Scientist: The target is a Gfo/Idh/MocA family oxidoreductase from Bacillota.

Target sequence: MEVIIMNVGFIGAGKVGCSFGKYFQEHKIQVTGFYSKSEDSSLAASNFTSSKQYLNLRELVDENDTIFITTPDGQIQEVWQKIKNYQIKNKLICHCSGAISSDIFSNIQDYGAYGYSVHPMFSISDKYNSYKKLKKSFIT

Starting minibinder: QRPDSLIYFLDYRSSPEIYALAERLLKEKISPDMTYEEARRRLREVSAELKARGAKRVKFILTPAN

Co-folded model of the target and the binder:
Amino acid sequence: MEVIIMNVGFIGAGKVGCSFGKYFQEHKIQVTGFYSKSEDSSLAASNFTSSKQYLNLRELVDENDTIFITTPDGQIQEVWQKIKNYQIKNKLICHCSGAISSDIFSNIQDYGAYGYSVHPMFSISDKYNSYKKLKKSFIT
Amino acid sequence: QRPDSLIYFLDYRSSPEIYALAERLLKEKISPDMTYEEARRRLREVSAELKARGAKRVKFILTPAN
């Protein structure tokens, strides 16, 4: 697998979305911005990550090849039902919840998109702190 | 050149057993002391083993340190 350059947009601007957004930026992944039903939340997230505040959900989806849904678990299905009707062919549609049904992105293959659960593994290059975290990670 | 970070994407329908296998294999095969190219080679091995054991789609993002 080669290094993949990707643009990531977040649907959901709470703690989870901000944390993943900052993590991706610290690891050289481009984060374009955040959409949220609450404009105050997406503004705060965009300021925190120095990225774009999306006020239009379709614009976020159109501008990104990778879409992270970081809304609360109960809202992920609603978001999927909205965006599945956008032009999502070949896009990655992602969540990061450990408790979500395997059917959350129902019929995604019919829209030509790819559903993923996404997990950061670790930072390898932070020598002092990474060694401590890596040792803990390799000791079960 | 050394690797900086690793993020992995598993098909959203993956079982808890596949998640556990992925984490175990990555911990076993990827270390901070290897070169970026060695890590890339080992990630191909991890992907193949995951698929052989039932994973549907797997993607890795491995970023270089420089």

All structures and outcomes here are computed predictions, with nothing measured in a lab.

Would the binder bind better or worse after Leu10 to Ile, Asp33 to Ile and Pro64 to Gly?

Colleague: Neither; it is predicted to be similar, so the starting design stays. On the binder's first strand, Ile10 keeps the backbone hydrogen bond to target Ser117, which needs no particular side chain. Binder positions 33 and 64 have little or no target contact either way.

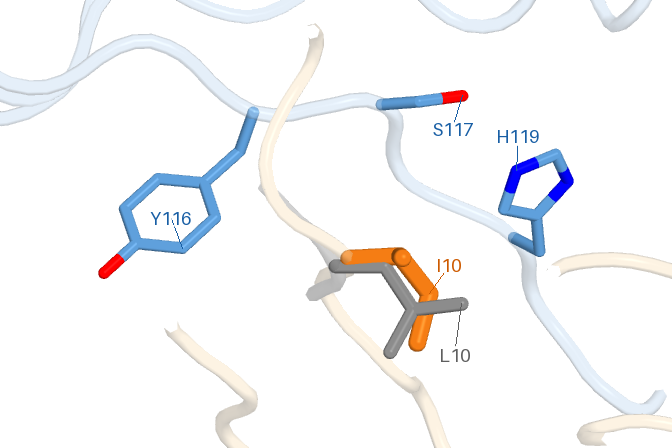
Leu10 to Ile is shown with the old side chain gray, the new one orange, and target Tyr116, Ser117 and His119 blue. Here and below, any dashes link polar atoms that lie close in one sampled model; a bond that most other predictions lack is treated as absent in the text.

Scientist: Is weaker binding expected from Leu10 to Met?

Colleague: No, comparable binding is expected, and the replacement is not kept. Met10 makes the same backbone bond to target Ser117, suggesting that several aliphatic side chains fit here.

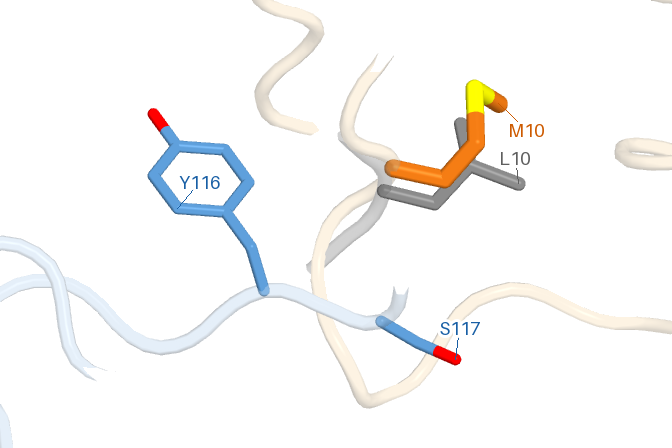
Leu10 to Met is shown beside target Tyr116 and Ser117.

Scientist: Briefly, what is the expected effect of Leu10 to Phe, Asp11 to Asn and Asp33 to Glu?

Colleague: They are expected to diminish binding. Beforehand, binder Leu10 bonds to target Ser117 and binder Asp11 grazes that same strand. The variant cannot be placed reliably, so no contact or single replacement explains the loss.

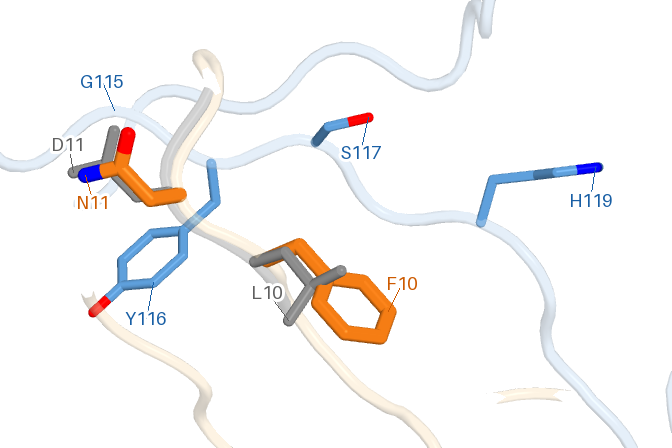
Leu10 to Phe and Asp11 to Asn appear with target Gly115, Tyr116, Ser117 and His119.

Scientist: Is binding better or worse after Phe9 to Ile?

Colleague: Worse, by prediction. Phe9 reaches from the binder's first strand into a largely hydrophobic patch of target Phe68, Cys94, Tyr116 and Val118. The variant's position is uncertain, but the smaller, branched isoleucine probably cannot fill the ring's space.

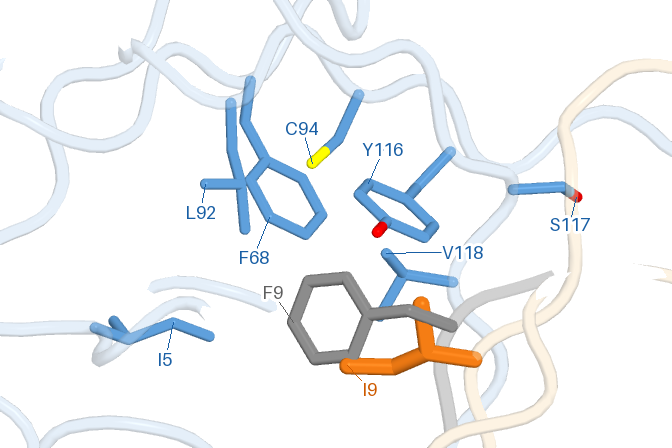
Phe9 to Ile is shown among target Phe68, Cys94, Tyr116 and Val118.

Scientist: Would one expect Tyr19 to Gln to bind less well than the running best?

Colleague: No, one would expect better binding, and this becomes the running best. On the binder's first helix, Tyr19 hydrogen-bonds to target Ser117 and touches target His119. Gln19 keeps only the His119 contact, while binder Leu10 gains a bond from its backbone to Ser117. Removing the bulky ring may let the strands settle together.

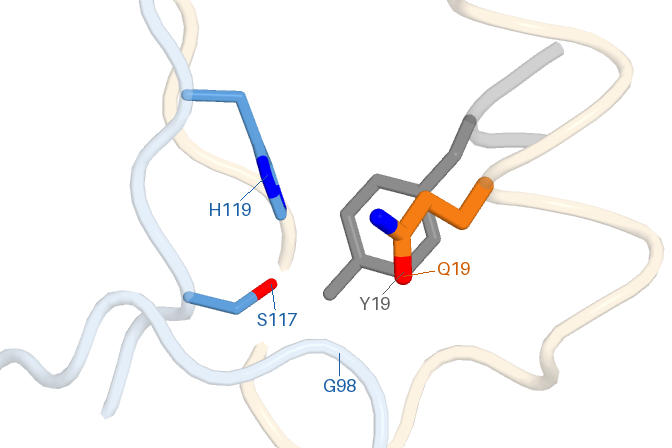
Tyr19 to Gln appears with target Gly98, Ser117 and His119.

Scientist: In short, what should Phe9 to Val do?

Colleague: It is expected to diminish binding greatly. No dependable complex emerges, but valine is smaller still than isoleucine and presumably leaves the patch around target Phe68 and Val118 poorly filled.

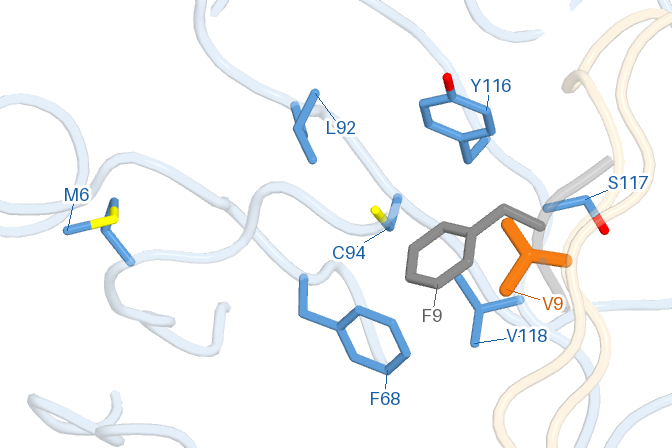
Phe9 to Val is shown among target Phe68, Cys94, Tyr116 and Val118.

Scientist: Would the binder do better or worse after Ile61 to Leu?

Colleague: Far better in predicted binding, so Leu61 is carried forward. This second-strand residue trades target Ile4 for Phe24 while keeping Ile29. Leucine branches farther from the backbone, which may suit that hydrophobic surface. Binder Asp4 also gains hydrogen bonds to target Ile124 and Ser125.

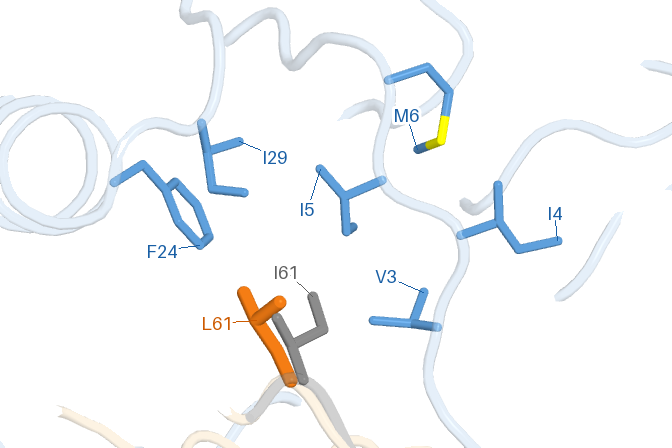
Ile61 to Leu appears with target Ile4, Phe24 and Ile29.

Scientist: Is weaker binding expected with Arg57 to Met?

Colleague: Yes, much weaker binding is predicted. Both side chains lie against target Tyr114 and Tyr116 from the second strand, so local contacts don't explain it. Elsewhere, binder Gln19 loses its hold on target His119.

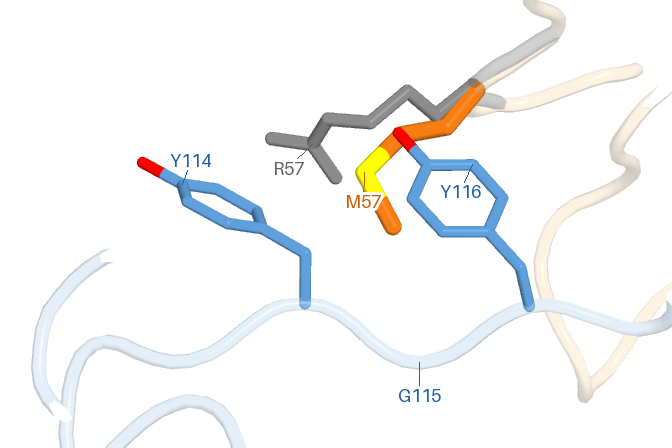
Arg57 to Met is shown beside target Tyr114, Gly115 and Tyr116.

Scientist: What is the expected effect of Tyr8 to His?

Colleague: A large drop in predicted binding. On the first strand, Tyr8 pairs its backbone with target His119 and rests against that residue and Met121. His8 only brushes the target, so the larger ring may help hold the strands together.

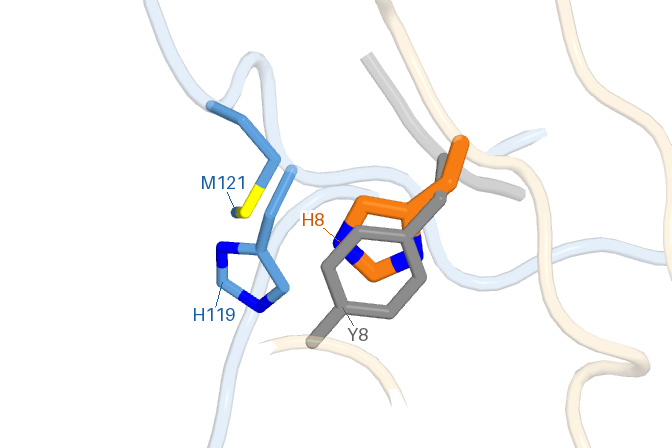
Tyr8 to His appears with target His119 and Met121.

Scientist: Is binding better or worse after Leu10 to Met, Tyr12 to His and Leu26 to Ala?

Colleague: Far worse, the prediction says, and the binder shifts. Its loop residue Tyr12 nestles among target Ser102, Asp103, Phe105, Ile108, Gly115 and Tyr116. His12 loses Ser102, Ile108 and a hydrogen bond to the Phe105 backbone. Met10 still bonds to target Ser117, and Ala26 still touches target Met121. Histidine may fill the pocket poorly, but this trial cannot apportion blame.

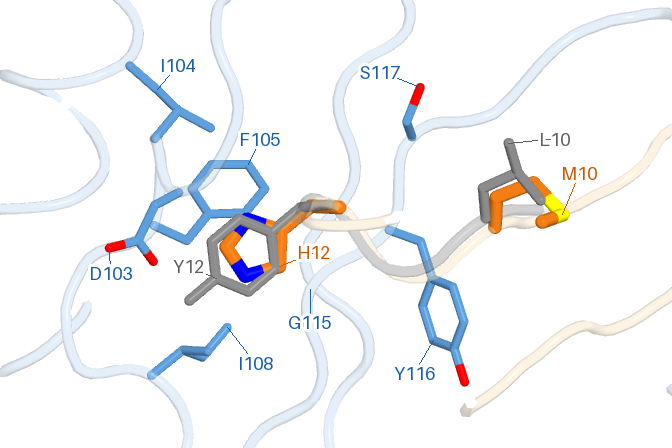
Tyr12 to His and Leu10 to Met appear with target Phe105, Ile108, Tyr116 and Ser117.

Scientist: Would Leu26 to Ala alone be expected to bind less well than the running best?

Colleague: Yes, weaker binding is expected. Leu26 reaches target Met121 from the first helix, whereas alanine here makes no lasting contact. It is probably too short to cover that hydrophobic side chain well.

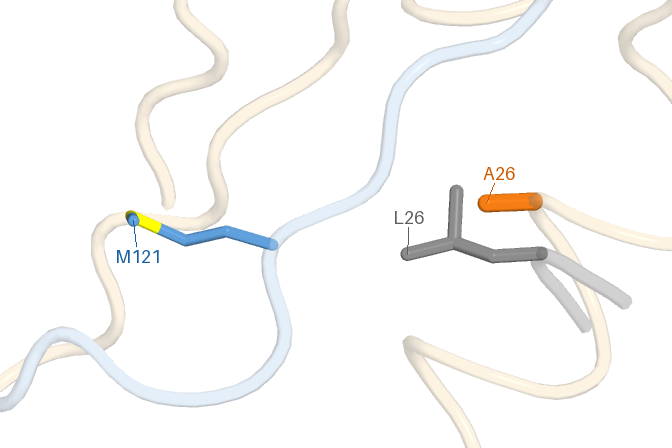
Leu26 to Ala is shown beside target Met121.

Scientist: Briefly, what should Thr63 to Asp do?

Colleague: It is expected to diminish binding sharply. Thr63, on the second strand, hydrogen-bonds to target His27. Aspartate stays in contact but loses the bond, perhaps leaving a charge poorly satisfied where a neutral hydroxyl fits.

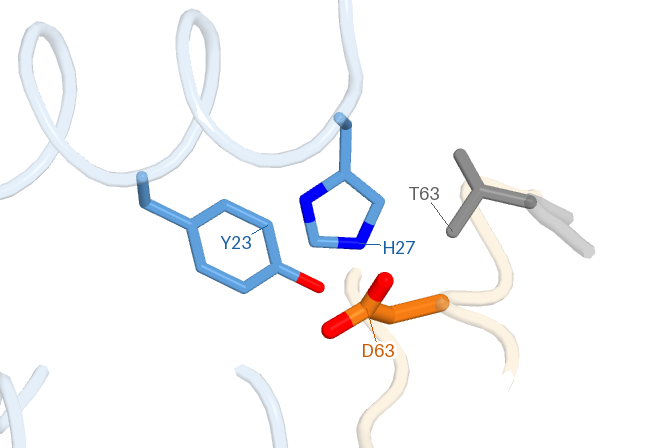
Thr63 to Asp appears with target Tyr23 and His27.

Scientist: Would binding be better or worse after Arg13 to Val?

Colleague: Far worse, as modelled. The loop arginine only skims target Ser102 and Gln109, and valine actually sits against Ser102, so these contacts offer no explanation. Farther away, binder Asp4, Ser5 and Leu6 lose some contacts.

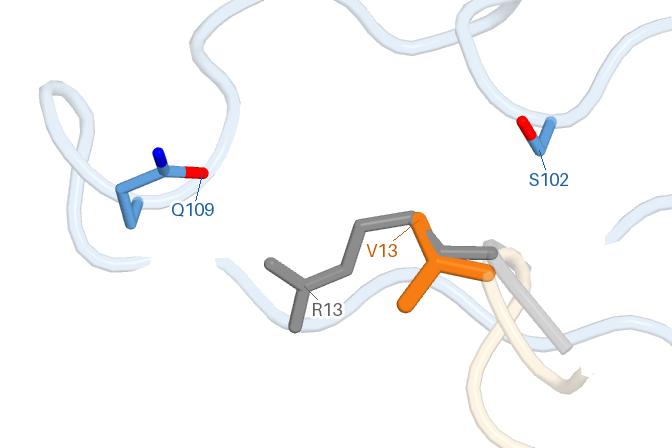
Arg13 to Val is shown with target Ser102 and Gln109.

Scientist: Is weaker binding predicted for Ile7 to Met, Leu10 to Thr and Asp11 to Trp?

Colleague: Yes, far weaker binding is expected. In the running best, Ile7 touches target Tyr23 and Pro120, and Leu10 pairs with target Ser117. The replacements may disturb the first strand, but the variant has no trustworthy placement, and none can be singled out.

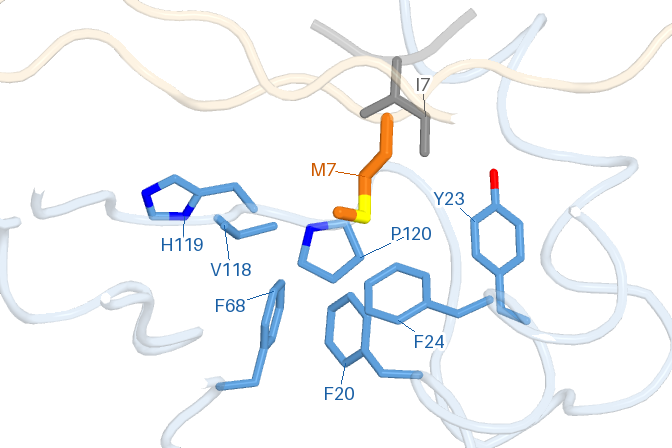
Ile7 to Met appears among target Phe20, Tyr23, Phe24 and Pro120.

Scientist: What effect is expected from Tyr36 to Ala?

Colleague: Greatly diminished binding is expected. Tyr36, on the second helix, only grazes target Glu2, and alanine has no stable contact. That hardly explains the loss; the ring might instead support the binder's own fold.

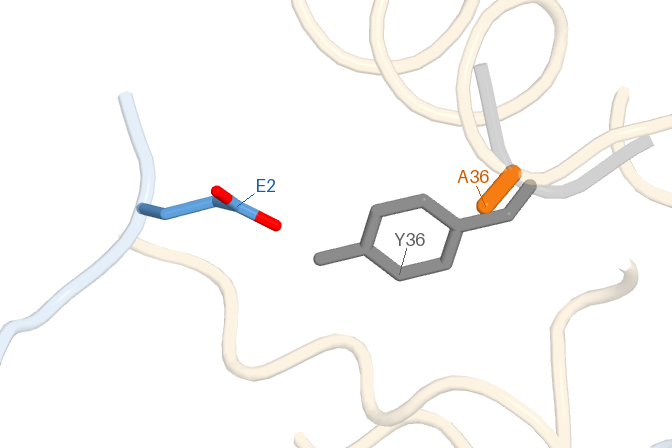
Tyr36 to Ala is shown near target Glu2.

Scientist: Is binding better or worse after Phe60 to Asn?

Colleague: It is predicted to be far worse. On the second strand, Phe60 lies against target Met1 and makes backbone bonds with Met1 and Val3. Asparagine loses all of this, plausibly because it is polar and less suited to a strand.

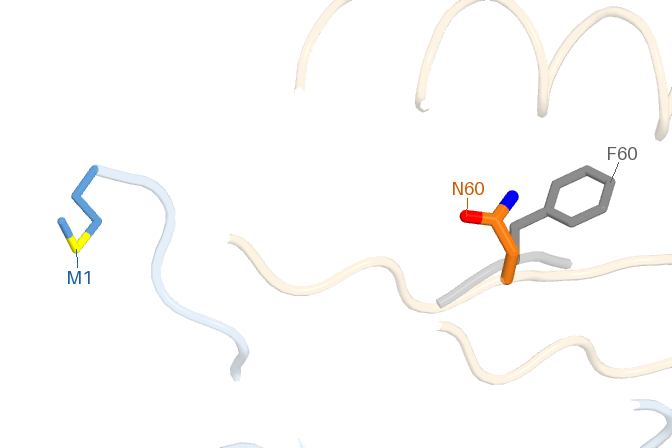
Phe60 to Asn appears beside target Met1.

Scientist: Is weaker binding expected with Leu10 to Met, Tyr12 to Phe and Gln19 to His?

Colleague: No, better binding is predicted, and all three are kept. Phe12 gives up the hydrogen bond to the backbone of target Phe105 but keeps the pocket contacts and adds target Ile104. Met10 adds a bond from its backbone to target Ser117, His19 preserves the bond to target His119, and binder Arg57 gains one to target Tyr116. No single replacement can take the credit.

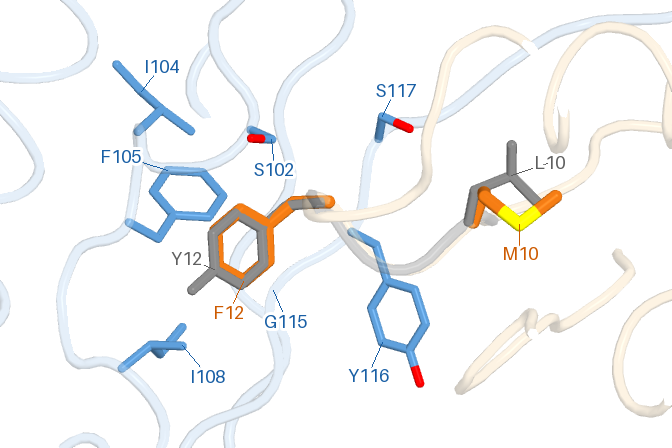
Tyr12 to Phe and Leu10 to Met appear with target Ile104, Phe105, Ile108, Tyr116 and Ser117.

Scientist: Which design is best overall?

Colleague: The one carrying Leu10 to Met, Tyr12 to Phe, Tyr19 to His and Ile61 to Leu, which is predicted to bind far better than the start.

Final sequence: QRPDSLIYFMDFRSSPEIHALAERLLKEKISPDMTYEEARRRLREVSAELKARGAKRVKFLLTPAN

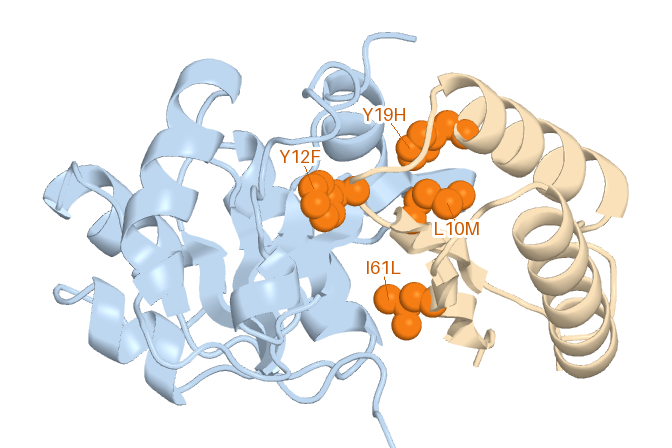
The final complex shows the target pale blue and the binder pale orange, with side chains that differ from the start as orange spheres.

Scientist: What does this target want from a binder?

Colleague: The predictions favor a strand paired along target Gly115 to Ser125, with large aromatic side chains on and just after it: binder Tyr8 against target His119 and Met121, binder Phe9 in the patch around target Phe68, and Phe or Tyr at binder position 12 near target Phe105. Binder position 10 accepts Leu, Ile or Met. At position 19, facing target His119, Gln is favored over Tyr, and His works in combination.

They also favor hydrophobic Leu26, Phe60 and Leu61 on the binder, and its Thr63 hydroxyl beside target His27. They argue against shrinking the aromatic anchors or Leu26, putting aspartate at 63, or assuming that binder Arg13, Tyr36 and Arg57 are free to change, since those seem to matter more than their contacts reveal.